User: The target is a phosphopantetheine-binding protein from Mycobacteriales.

Its sequence: MADRGGVPPPVFTPTRYRPPHTPTEHIIADTFAEVLGLDRVGLDDNFFTLGGDSLLATRATTRLQLALNTEIPIRTLFDTPTVTDLANHLH

The starting design, a 63-residue minibinder: SIPLTRWIIRKHNAQLRETDRAHRRALRAGDEREARRLGAILDILRFIYEILREILAELEAAQ

Predicted complex (target, then binder):
């Protein structure tokens, strides 16, 4: 994965992997993993701490809008950057 | 969070600067197709920058 921006993230406590359970959570987690080039993304993983940037966020929201058949403004991903938070927002 | 949002903005600004430099190189090289492509990306990045600044301002106002 190429270093994007060259600025290290703030120090964060590592998250434990929590697998998705609902269909919406599965779709969001799979989309984040595909866009980020990761094997998996858990419910509490933050898209931006995992290496997401603004252009990847645009790709993620576009794919999610198609997969979930709903409008997802890019601001929503910045406001709700985990699988759980985004799924709750869309509920 | 405020620290995470500021970090995202710094990373975004670095991407903006990198894209701007590439755009200027394409213009100097006369590469019209690449210059047009990079200009479109710059427009997207400027739009996103405004959203990030708005989010940061809301977070700072709420603390």
């Amino acid at each position: 994965m190429a270093d994007r921006g060259g600025v290290p993230p703030p120090v964060f406590t590592p998250t434990r992997y929590r697998p998705p359970h609902t269909p919406t959570e599965h779709i969001i987690a799979d989309t984040f993993a595909e866009v980020l080039g990761l094997d998996r993304v858990g419910l509490d993983d933050n898209f931006f701490t995992l290496g997401g940037d603004s252009l990847l966020a645009t790709r993620a929201t576009t794919r999610l809008q198609l997969a979930l058949n709903t409008e997802i403004p890019i601001r929503t991903l910045f406001d709700t950057p985990t699988v759980t938070d985004l799924a709750n927002h869309l509920h | 969070s405020i620290p995470l949002t500021r970090w995202i903005i710094r990373k975004h600004n670095a991407q903006l600067r990198e894209t701007d430099r590439a755009h200027r190189r394409a213009l100097r090289a006369g590469d019209e197709r690449e210059a047009r492509r990079l200009g479109a990306i710059l427009d997207i990045l400027r739009f996103i920058y405004e959203i990030l600044r708005e989010i940061l301002a809301e977070l700072e106002a709420a603390q």

Where does the binder sit?

Advisor: Two binder helices cover a mostly helical site that includes the target's F48, S54, L55, R75 and F78, with G52 and D53 in a loop. All structures and outcomes here are computed predictions, with no binding measurements behind them. Each round mutates the parent sequence, meaning the best binder so far.

User: Round 1 makes L4V, W7I and I41S. What happens?

Advisor: L4 touches target F12, and I41 target L55. W7 lies against target V7 through P10 and F48, hydrogen bonding to that strand's backbone. The result is a large predicted loss, with no reliable placement of the binder. Shrinking these side chains probably removes too much nonpolar surface.

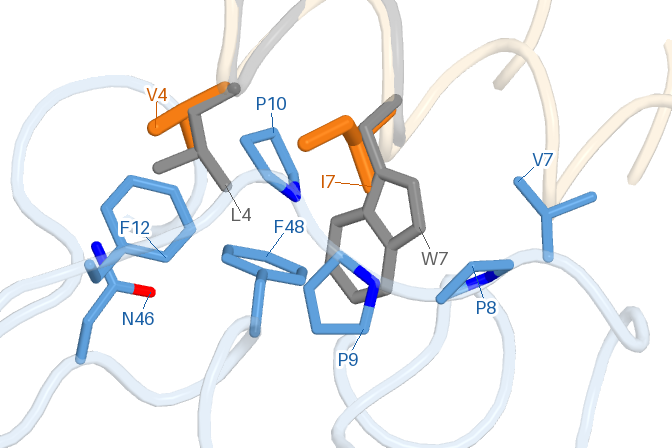
W7I and L4V overlaid on the parent pose near target P8, F12 and F48, with old side chains gray, new ones orange and target residues blue. Dashes in these pictures mark polar contacts in a single prediction; the discussion ignores those that don't recur across predictions.

User: How about L4Q, I8F and I48E in round 2?

Advisor: L4 meets target F12, I8 target F48, and I48 target S54 and F78. The variant scores far below the parent sequence, and its pose is uncertain. Burying glutamate beside an aromatic ring is one plausible cost.

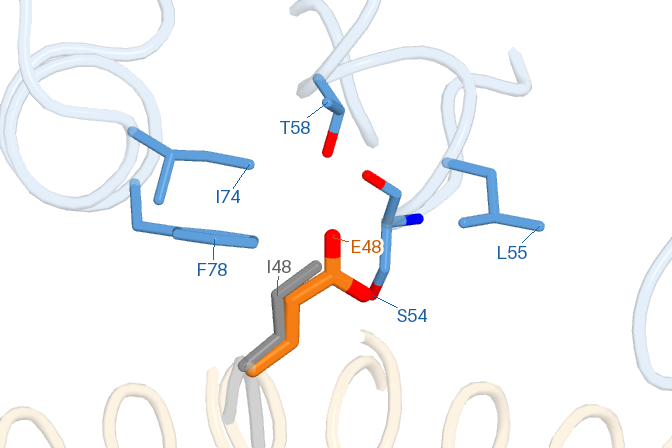
I48E overlaid on the parent pose near target S54 and F78.

User: Round 3 tries P3L, Q15K and I55V.

Advisor: P3 grazes target P10, Q15 hydrogen bonds to target D53 and touches target L55, and I55 rests on target R75 and F78. The prediction is essentially unchanged, so the parent sequence stays. L3 has no lasting contact, K15 only brushes target L55, and V55 keeps just target R75. Binder I51 picks up target F78, which may compensate.

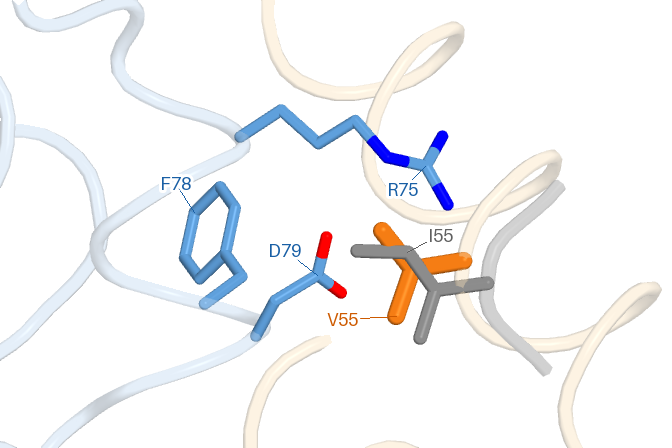
I55V with target R75, F78 and D79.

User: And K11L, L52I and I55T in round 4?

Advisor: K11 hydrogen bonds to the backbone of target G52, while L52 and I55 share target F78. These mutations are predicted to destabilize the complex greatly, leaving no dependable pose. Leucine cannot make lysine's hydrogen bond, and the other changes may loosen packing around the ring.

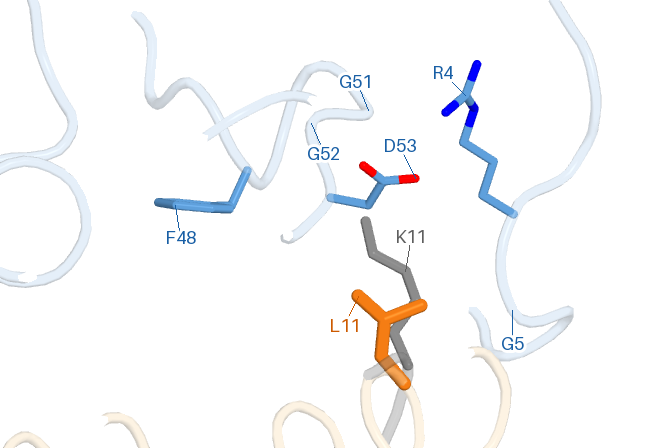
K11L overlaid on the parent pose near target G52 and D53.

User: Round 5 brings I48K, I55F and E58Q.

Advisor: I48 and I55 both contact target F78, and E58 forms a salt bridge with target R75. A large predicted loss follows, without a clear pose. Possible causes include a buried lysine, crowding by phenylalanine and the missing charge pair.

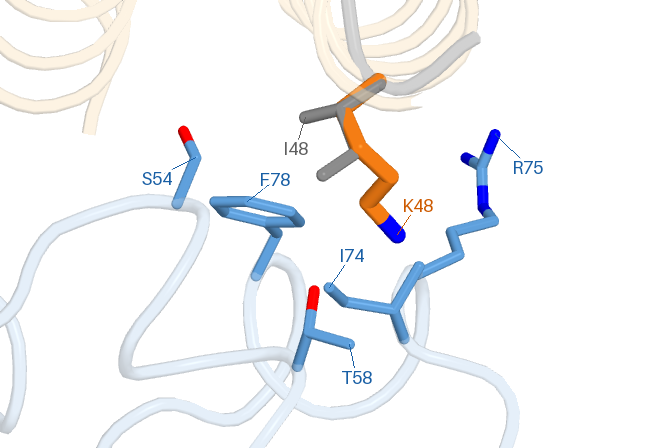
I48K overlaid on the parent pose near target S54, I74 and F78.

User: What do L4F, I44K and L45R do in round 6?

Advisor: L4 contacts target F12, and L45 sits against target L55, which I44 just reaches. This design scores far below the parent sequence and cannot be placed reliably. Positive charges likely make poor neighbors for the target's leucine.

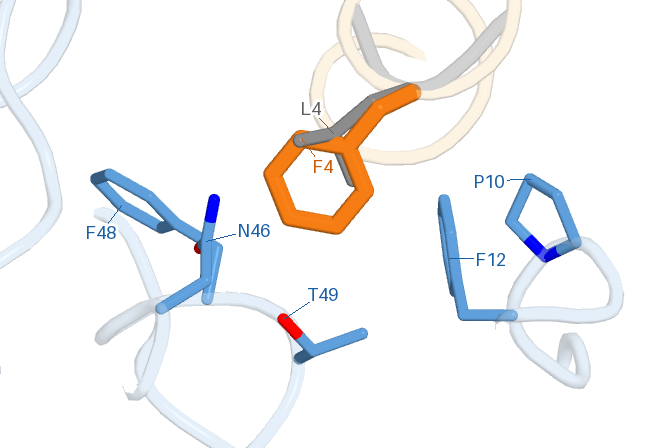
L4F overlaid on the parent pose near target F12 and F48.

User: Round 7 is K11E, I41L and L52M.

Advisor: K11 bonds to target G52, I41 touches target L55, and L52 meets target F78. The predicted loss is large and the pose unresolved. Glutamate might be repelled by target D53, though the milder mutations could also contribute.

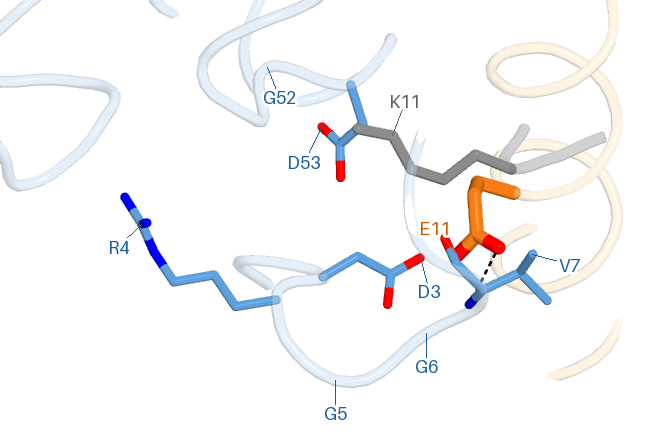
K11E with target R4, G52 and D53.

User: What about I8K, K11Y and L45F in round 8?

Advisor: The original residues contact target F48, G52 and L55, respectively. The set is predicted to destabilize the complex severely, and no trustworthy contacts emerge. A charge against the target's phenylalanine, plus two bulky rings, may fit poorly.

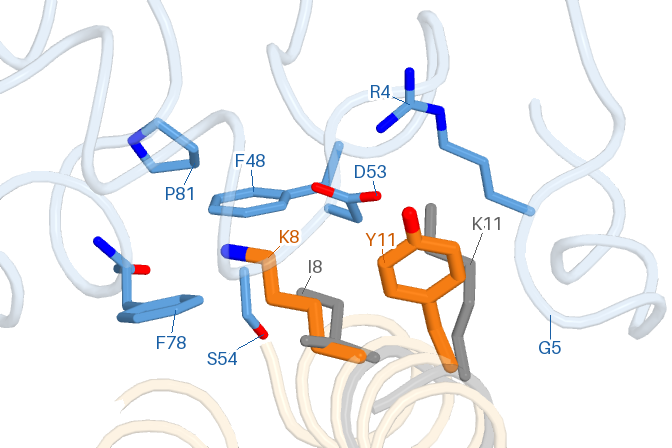
K11Y and I8K overlaid on the parent pose near target F48, D53 and F78.

User: Round 9 combines L4F, W7F and K11R.

Advisor: L4 leans on target F12, W7 bonds to the backbone of target V7 and P8, and K11 to that of target G52. The variant scores far below the parent sequence, with no settled pose. Each mutation keeps its chemical class, so shape or hydrogen bonding may be responsible.

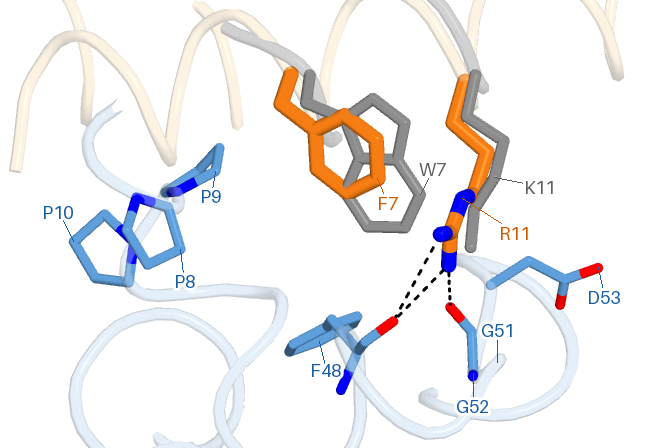
W7F and K11R with target P8, F48 and G52.

User: And round 10, with W7R, K11R and Q15M?

Advisor: W7 lies along the target's proline stretch, while K11 and Q15 hydrogen bond to target G52 and D53. This is a heavy predicted loss, and the binder's position is unclear. Arginine may pack less well on prolines, and methionine cannot replace glutamine's hydrogen bond.

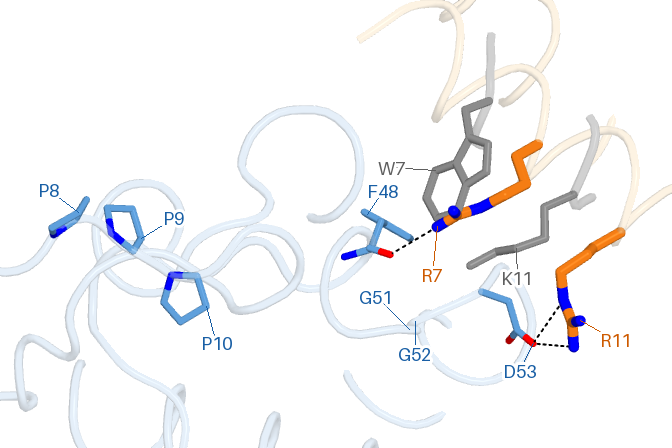
W7R and K11R with target P9, P10 and D53.

User: Round 11 introduces A14P, L52E and E58F.

Advisor: A14 has no regular partner, L52 touches target F78, and E58 pairs with target R75. The complex is predicted to be strongly destabilized, with no convincing pose. Proline could disrupt the first helix, while the other mutations sacrifice a nonpolar side chain and a salt bridge.

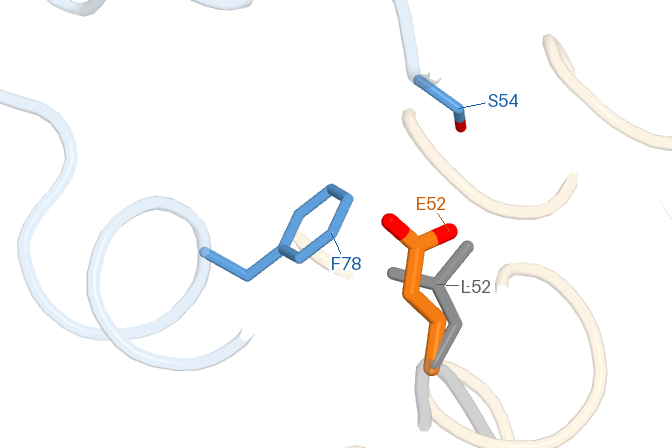
L52E overlaid on the parent pose near target S54 and F78.

User: How do K11S, I51E and L52Q fare in round 12?

Advisor: K11 reaches target G52, I51 lies against target R75, and L52 against target F78. The design falls far below the parent sequence and lacks a reliable pose. Serine may be too short for the loop, and the second helix probably becomes too polar.

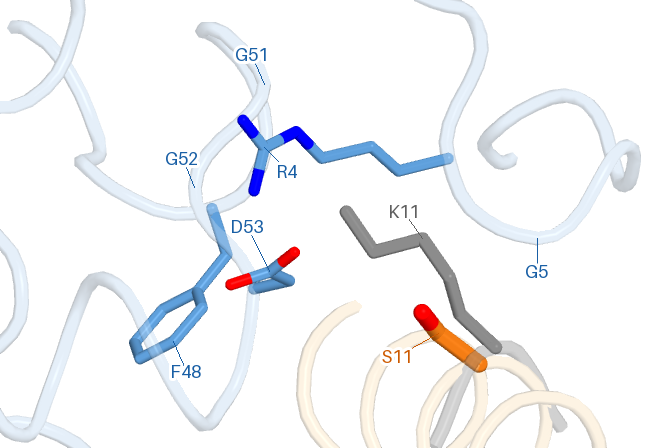
K11S overlaid on the parent pose near target G52 and D53.

User: Round 13 has K11M, L45W and I51N.

Advisor: These positions contact target G52, L55 and R75, respectively. The outcome is a large predicted loss, with the placement in doubt. Methionine lacks lysine's amino group and tryptophan may be oversized, but their effects cannot be separated.

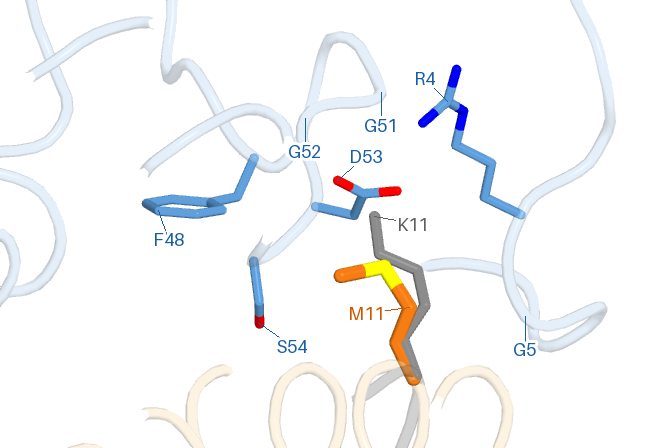
K11M overlaid on the parent pose near target G52, D53 and S54.

User: What comes of I8Q, H12N and I48V in round 14?

Advisor: I8 touches target F48, H12 hydrogen bonds to target S54, and I48 meets target S54 and F78. Together the mutations give a predicted gain and enter the parent sequence.

Q8 now contacts target F48 and F78, N12 preserves the hydrogen bond, and V48 keeps both partners. Binder I44 settles against target L55 and T58, and binder F47 against target I74, while binder Q15 leaves target L55. Smaller side chains at 12 and 48 may let the helices seat closer, though no mutation is tested alone.

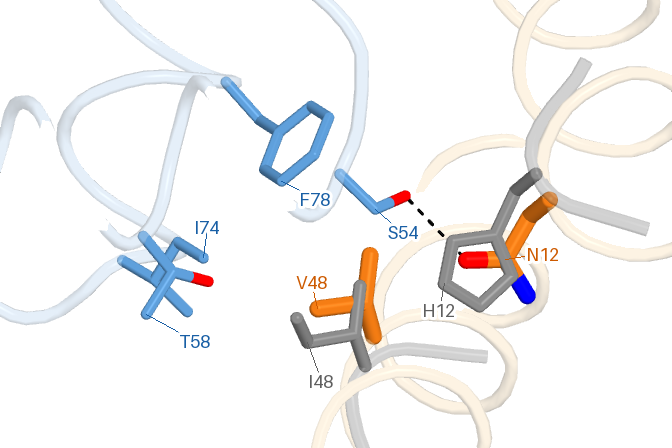
I48V and H12N with target S54, T58, I74 and F78.

User: Round 15 makes L4M, T5V and W7Y.

Advisor: In this parent sequence, L4 touches target F12 and F48, T5 has no consistent partner, and W7 holds target V7 through P10. The combination is predicted to stabilize the complex and is carried forward.

M4 retains target F48, but neither V5 nor Y7 makes lasting contact. Binder Q8 loses target F78 and gains a hydrogen bond to the backbone of target G52. Binder K11 forms a salt bridge with target D53, as binder Q15 stops packing against it. The new polar contacts at the loop may outweigh releasing the prolines.

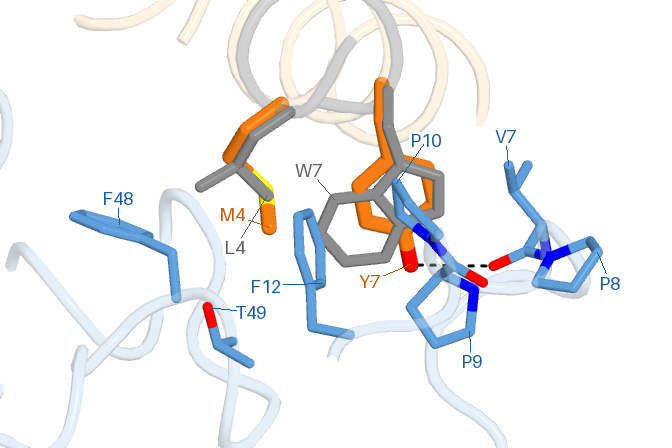
W7Y and L4M with target V7 through P10, F12 and F48.

User: What about R46K, F47R and R53E in round 16?

Advisor: F47 only skims target I74, and neither arginine has a steady target partner. The variant scores below the parent sequence and is dropped. None of the new residues engages the target, so contacts explain little here.

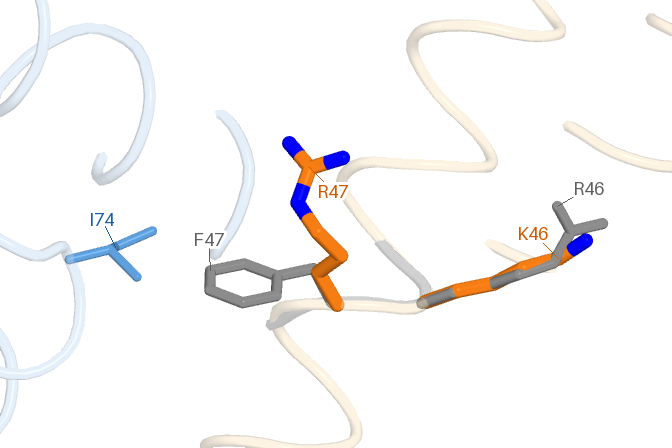
F47R and R46K with target I74.

User: Round 17 tries K11L, A14L and I55D.

Advisor: K11 pairs with target D53, A14 makes no regular contact, and I55 covers target R75 and F78. A large predicted loss results, with no credible pose. Removing the salt bridge and putting aspartate beside an aromatic ring are both likely costs.

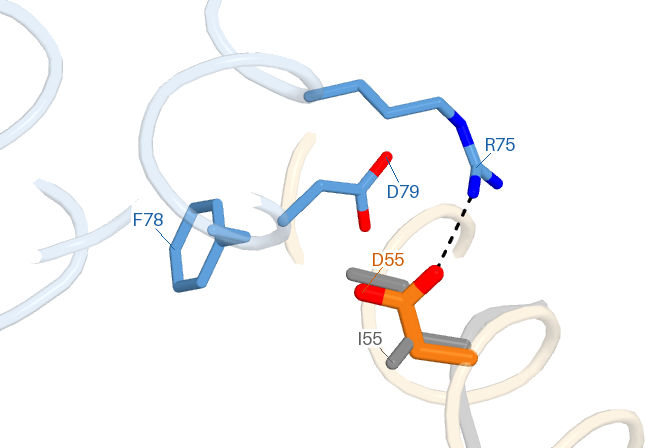
I55D with target R75, F78 and D79.

User: And P3L, R46K and A62N in round 18?

Advisor: None of these residues consistently touches the target. The variant scores above the parent sequence and replaces it. The new side chains also lack steady partners, so the contacts leave this predicted gain unexplained.

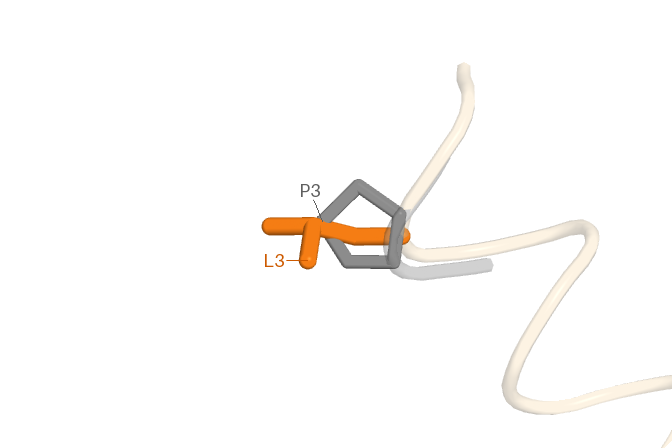
P3L, with no target residue near enough to draw.

User: Which design is best overall?

Advisor: The round 18 design, which scores far above the start in the predictions and has a confidently modelled interface. It carries P3L, L4M, T5V, W7Y, I8Q, H12N, R46K, I48V and A62N.

Its sequence: SILMVRYQIRKNNAQLRETDRAHRRALRAGDEREARRLGAILDILKFVYEILREILAELEANQ

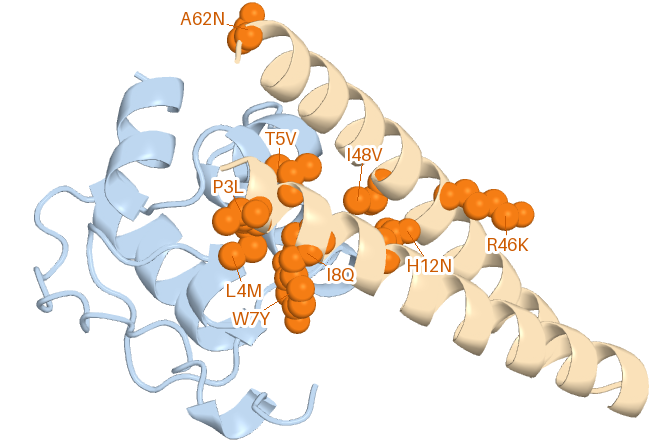
The final complex, with the target pale blue, the binder pale orange and side chains that differ from the start as orange spheres.

User: What does this target want from a binder?

Advisor: The predictions favor polar side chains on the first helix, facing the target's loop and the serine beside it. Binder Q8 bonds to target G52, K11 and Q15 engage target D53, and N12 bonds to target S54. Binder M4 and Q8 also cover target F48, while contact with the proline stretch appears dispensable.

On the second helix, they favor medium or small aliphatic residues: I41, I44 and L45 around target L55, V48 against target S54, I74 and F78, and I51, L52 and I55 over target R75 and F78. Binder E58 supplies a negative charge for target R75.

They argue against adding charges or bulky rings to that nonpolar face, and against replacing binder K11, since every variant lacking it shows a large predicted loss. Because the mutations always come in groups, these preferences for individual positions remain inferences.